User: This site features a histidine on a loop, next to a helix lined with charged residues. The target is an NLP1-9 GAF domain-containing protein from Planctomycetota.

Target: MDSAKMLSTMEGICNQHGWHLGVFYLLEDDRLNCAGQETCIKNPHLRAYQEECKKYKFKKGVGVPGRVWQNQNYEWVNNVQNLDVSEYPRAAPAKTMGIKASLGVPYKQDGNFMGVMEFFNINKVECDSAMVQDIMKKCGG

Starting minibinder: HISVETFIEAAMQLFALKERLSHRRREEYTEEEKQEKKRLLQQIYQYRVENGDDDDPFLKSLLQ

Predicted complex (target, then binder):
């Protein structure tokens, strides 16, 4: 995977659409892993959430990253604080950090699925289909 | 007044504490562990309020 291109895509999406944090879950064998060093942090206090994300590895179908991987389509969450740990394994740290809106999208390079990009906002954000389609396109979809 | 660095440290310490306590029942916590959790939550709460995050319905639950 071209990591510089991935990071540039993430930063561009955060800047254009006002996301406060972007993280990437790389597909490695049968797990999605957060690399950590390839994230965009717009709000400095969200570094604690980025660091906590490194502790989570998602199987296909588990959590937002695992469901995005399984379905090969975006998943939008209006307020992650309405989800329990069975739907959202990171529920407790997300609530502590004040994470509200979340978007997960499949990330592809040259038609190959590389992993899942996730974007987070500490404010409630209504899903905008034009925004999601732009993000999906930028992520190779 | 809580700096962003103090908030990050408090949040990371709280996450580590919760992981350490995850296999135990609440009545099994020591008084020291309860006070440490409360102190960390107060720092997190204070930072979020100072930075305009005071209308979050779950914010006050962080102190329980």
């Amino acid at each position: 995977m071209d990591s510089a291109k991935m990071l540039s895509t993430m930063e561009g999406i955060c800047n254009q659409h006002g996301w406060h944090l972007g993280v990437f879950y790389l597909l490695e064998d049968d797990r999605l892993n957060c690399a950590g060093q390839e994230t965009c942090i717009k709000n400095p206090h969200l570094r604690a959430y980025q660091e906590e994300c490194k502790k989570y590895k998602f199987k296909k179908g588990v959590g937002v990253p695992g469901r995005v991987w399984q379905n090969q389509n975006y998943e939008w969450v209006n307020n992650v604080q309405n989800l329990d740990v069975s739907e959202y394994p990171r529920a407790a740290p997300a609530k502590t950090m004040g994470i509200k809106a979340s978007l997960g999208v499949p990330y592809k390079q040259d038609g190959n699925f590389m992993g899942v990009m996730e974007f987070f906002n500490i404010n409630k954000v209504e899903c905008d289909s034009a925004m999601v389609q732009d993000i999906m396109k930028k992520c190779g979809g | 007044h809580i700096s962003v660095e103090t908030f990050i440290e408090a949040a990371m310490q709280l996450f580590a504490l919760k992981e350490r306590l995850s296999h135990r029942r609440r009545e099994e916590y020591t008084e020291e562990e309860k006070q440490e959790k409360k102190r960390l939550l107060q720092q997190i709460y204070q930072y979020r309020v100072e930075n305009g995050d005071d209308d979050d319905p779950f914010l006050k639950s962080l102190l329980q």

How does the binder sit?

Model: Binder V4, F7, I8 and Y47 surround that histidine, target H45, while binder F15 lies against target A48, E52, P93, T96 and M97. All structures and outcomes here come from computation, not from experiment.

User: What does the first step, E19R with F58Y, do?

Model: It is predicted to improve binding, and becomes the working design. On helix 1, E19 pairs with target K55, whereas R19 pairs with target E52 and lies along K55 despite their like charges. Y58 gives up F58's contact with target Q81, and binder D56 loses its salt bridge to target K100. Arginine plausibly drives the gain, but neither swap is isolated.

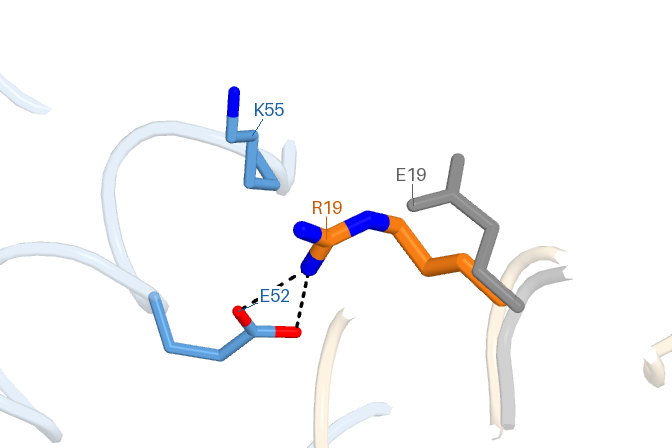
E19R by target E52 and K55, with the old side chain gray, the new orange and target residues blue. Here and below, any dashes link polar atoms that lie close in one sampled model; only those that persist from model to model count as bonds in the text.

User: And V4F with E9Q, on helix 1?

Model: The pair underperforms in silico. F4 covers target P44 and H45 as valine does, position 9 stays off the target, and binder A11 gains contact with target M97. These contacts don't explain the decline.

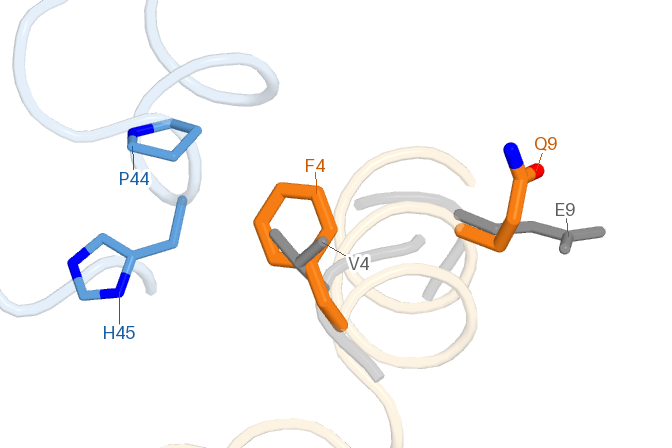
V4F and E9Q, with target P44 and H45.

User: R19G with D56V?

Model: This is predicted to bind far worse. Glycine removes the salt bridge to target E52 and may loosen helix 1. In the binder's loop, V56 loses aspartate's faint contacts with target Q81 and K95.

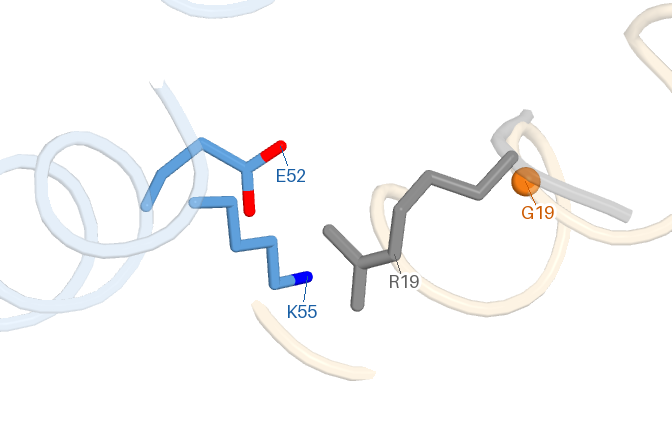
R19G beside target E52 and K55.

User: What about I8D with K18Q?

Model: They are predicted to impair binding. D8 trades isoleucine's contact with target H45 for a salt bridge to target R47, perhaps a poor exchange in this setting. K18 only grazes target A92 and T96, and Q18 only T96.

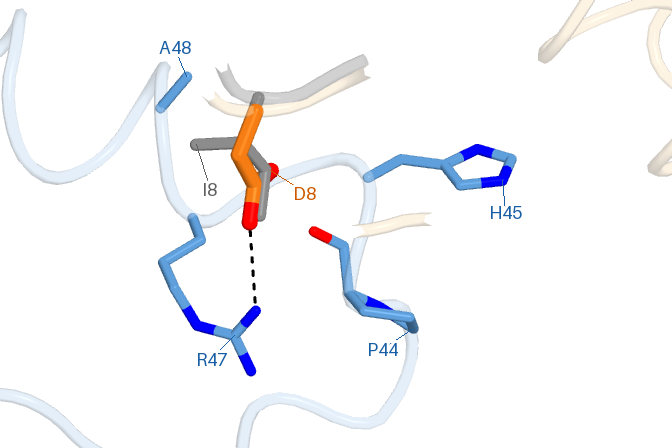
I8D near target P44, H45, R47 and A48.

User: L14Y, R48H and L59A?

Model: Together they are predicted to be very harmful, leaving the binder without a reliable placement. R48, on helix 2, hydrogen-bonds to the backbone of target T96, which a shorter histidine may not reach. Both leucines only brush T96 but might support the binder's fold.

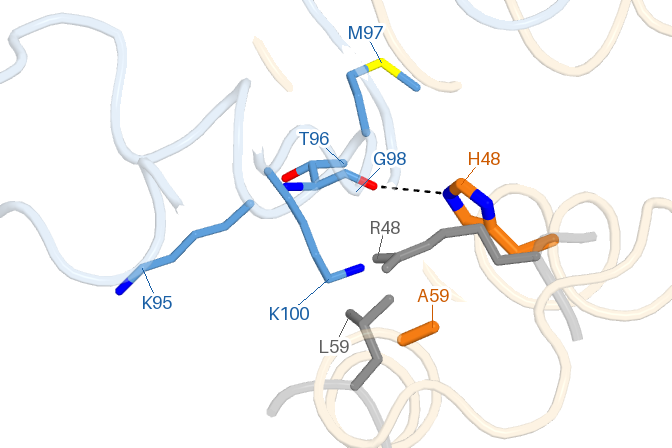
R48H and L59A, with target K95, T96, M97, G98 and K100.

User: V4F with E50R and D53A?

Model: This step is predicted to bind worse. A53 gives up the binder loop's salt bridge to target K100, a possible cause, and position 50 makes no lasting contact. F4 keeps target P44 and H45. Binder Y47 gains a hydrogen bond to H45, but binder I8 loses touch with that histidine.

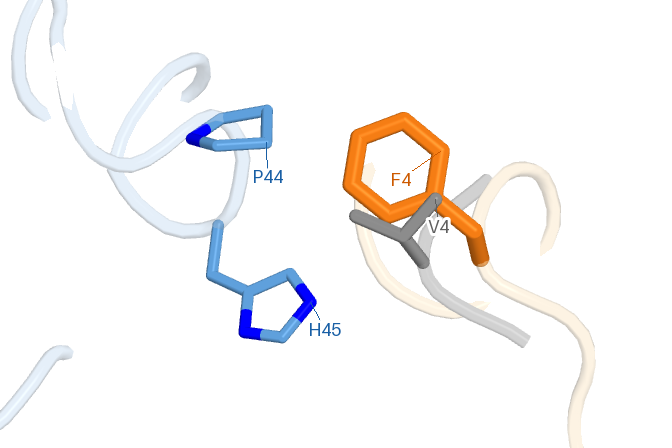
V4F against target P44 and H45.

User: V4K, I8V and Y58F?

Model: The trio underperforms badly in silico. K4 and V8 retain their predecessors' contacts at target H45, and position 58 has no steady partner either way. A charge and a smaller side chain may cover the histidine less well, though the contacts show no clear cause.

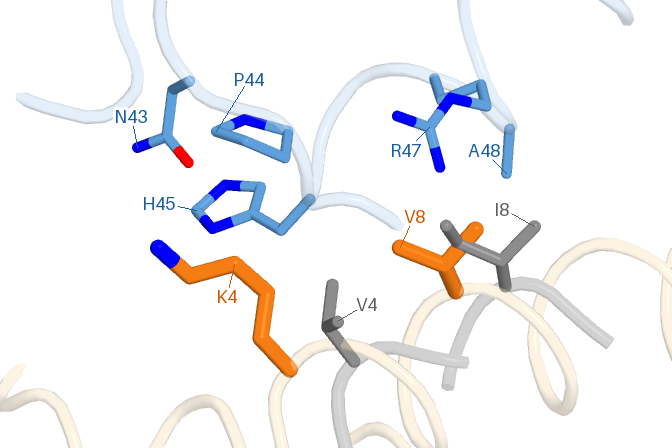
I8V and V4K near target N43, P44, H45, R47 and A48.

User: M12L with K34R?

Model: This outperforms the working design in silico and replaces it. On helix 1, L12 keeps methionine's contact with target A48 but drops target E51, and binder I8 now reaches A48 too. Position 34, on helix 2, is off the interface, so a snugger fit around the small alanine is a plausible explanation.

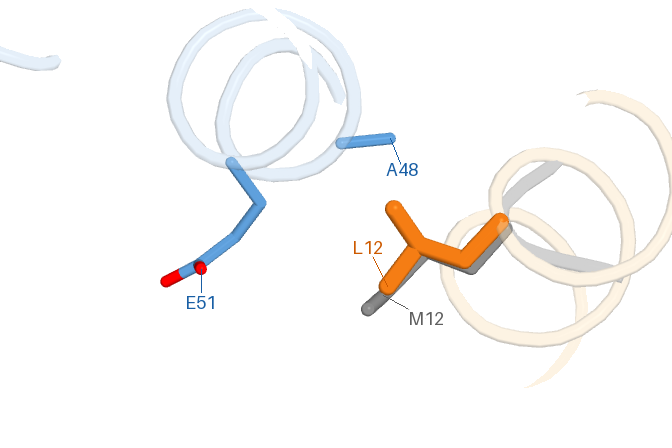
M12L beside target A48 and E51.

User: I8D, E9Q and K18Q?

Model: They are predicted to be harmful. I8 rests on target H45 and A48, whereas D8 merely skims target R47 and A48, and binder V4 also loses H45. Q9 and Q18 offer little contact, so uncovering the histidine may be the cost.

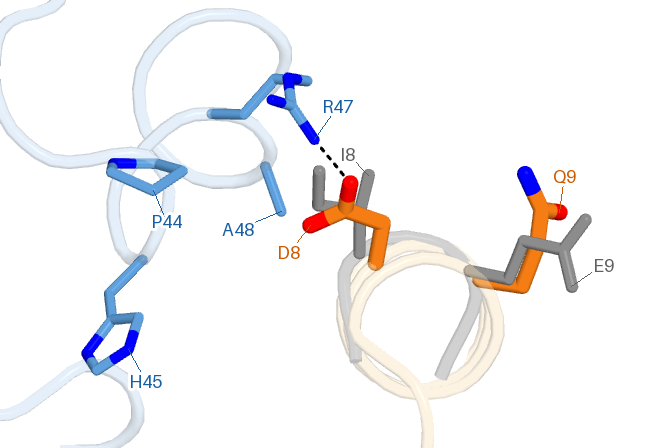
I8D and E9Q, with target P44, H45, R47 and A48.

User: V4F, I8D and Q43L?

Model: This combination is predicted to impair binding. D8 exchanges target H45 and A48 for a salt bridge to target R47, while F4 holds target P44 and H45. Binder Y47 hydrogen-bonds to H45, and binder A11 meets target M97. Position 43, on helix 2, stays off the target, so the loss has no evident source.

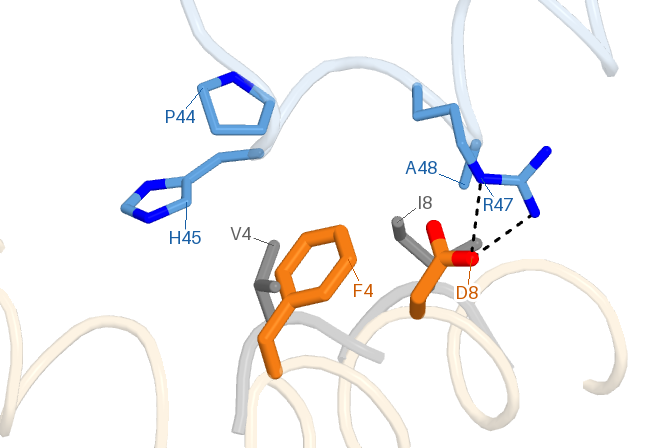
I8D and V4F near target P44, H45, R47 and A48.

User: V4F, I8D and P57G?

Model: These are predicted to be helpful, and all three enter the working design. F4, D8, A11 and Y47 make the same contacts as in the previous step. Binder N51 also reaches target H45, while binder Y58 leaves target K95. The two variants differ only at binder positions 43 and 57, neither a steady contact, so keeping Q43, freeing the loop with glycine, or both seem to matter.

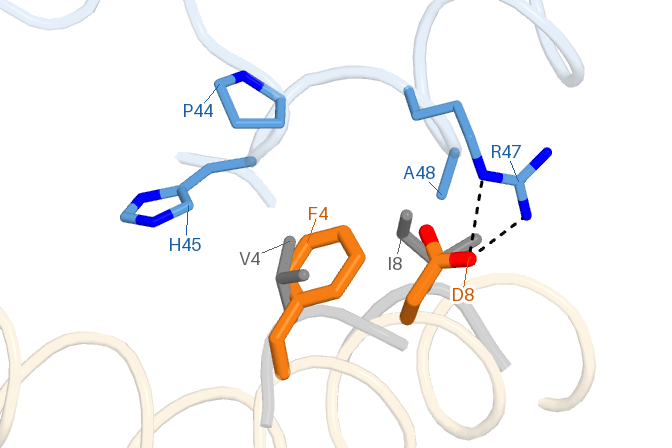
I8D and V4F, with target P44, H45, R47 and A48.

User: F4Y, F15W and R48E?

Model: They are predicted to impair binding severely, and no dependable complex emerges. Tryptophan may overfill the space F15 occupies between target A48, P93 and M97. Glutamate cannot donate R48's hydrogen bond to the target T96 backbone, and Y4 adds a hydroxyl near target P44 and H45. Any could be responsible.

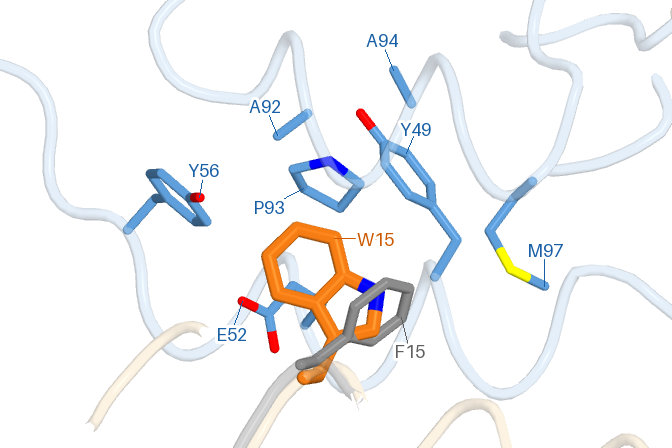
F15W laid onto the earlier design's pose, with target Y49, E52, Y56, A92, P93, A94 and M97.

User: L12K, Y45N and D53E?

Model: This variant is predicted to bind far worse, with its position unresolved. Lysine puts a charge where L12 meets target A48 and E51, close to target R47. Binder Y45 and D53 touch the target only lightly, though losing the tyrosine's ring might weaken the binder's core.

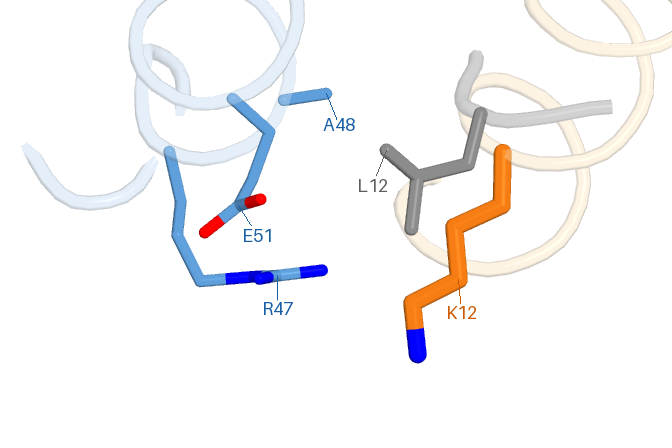
L12K overlaid on the earlier pose, near target R47, A48 and E51.

User: L17A, Q43L and E50R?

Model: They underperform heavily in silico, and the docking becomes uncertain. None of the original residues holds a steady target contact, so an effect on the binder's own helices is only a guess.

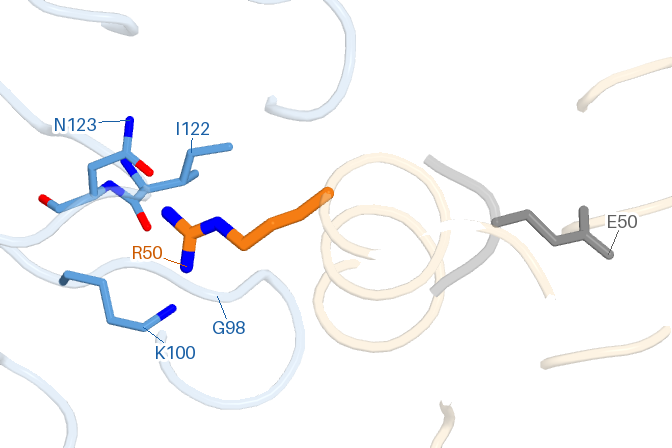
E50R overlaid on the earlier pose, with target G98, K100, I122 and N123.

User: Q35A with Q43L?

Model: The pair is predicted to be very harmful, again without a trustworthy complex. Both glutamines sit on helix 2, off the interface, so contacts offer no explanation. Q43L recurs in unfavorable steps but never appears alone.

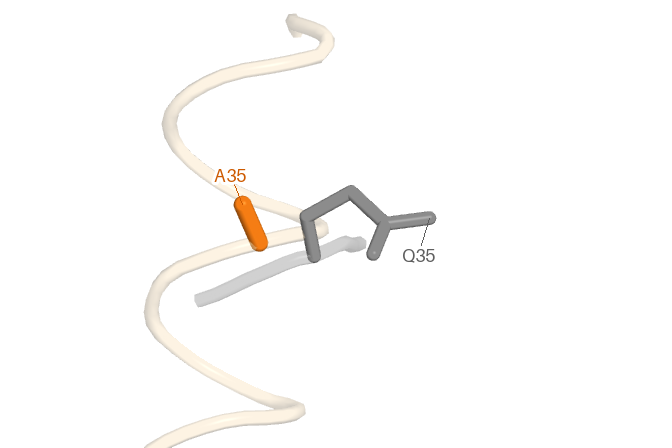
Q35A, with no target residue close enough to draw.

User: E9Q with R24L?

Model: They are predicted to be harmless, with no real gain, so the working design stays. Q9 just brushes target R47, and loop position 24 remains off the target.

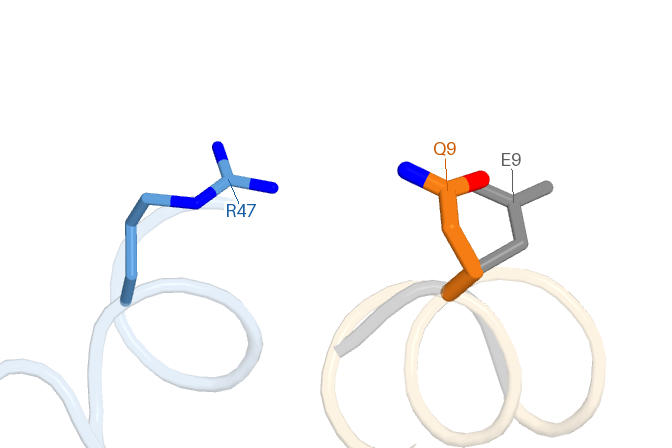
E9Q beside target R47.

User: Which design is best overall?

Model: The one carrying V4F, I8D, M12L, E19R, K34R, P57G and F58Y, which is predicted to bind far better than the start.

Final design: HISFETFDEAALQLFALKRRLSHRRREEYTEEERQEKKRLLQQIYQYRVENGDDDDGYLKSLLQ

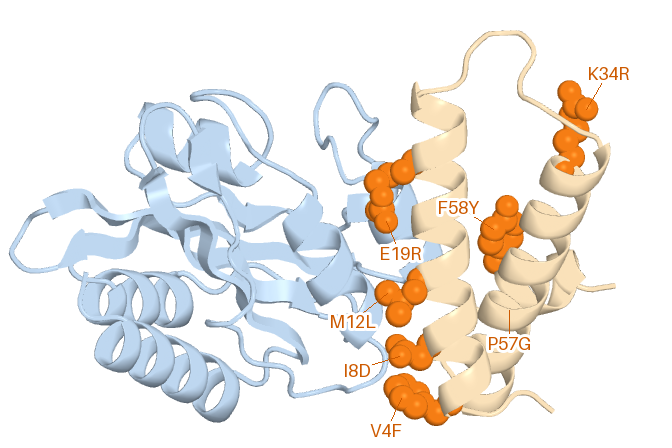
The final complex, with the target pale blue, the binder pale orange and changed side chains as orange spheres.

User: What does this target want from a binder?

Model: The predictions favor aromatic cover for target H45, from binder F4, F7 and Y47, and nonpolar side chains against target A48 and M97, from binder A11, L12 and F15. Binder I44 rests on target T96, and binder R48 hydrogen-bonds to its backbone. Around these, binder D8 pairs with target R47, binder R19 with target E52, and binder D55 with target K100. F4 and D8 are favored only together, alongside G57 and Q43.

The predictions argue against lysine at binder positions 4 or 12, glycine at 19, tryptophan at 15, leucine at 43 and replacing R48, although each warning comes from combined swaps.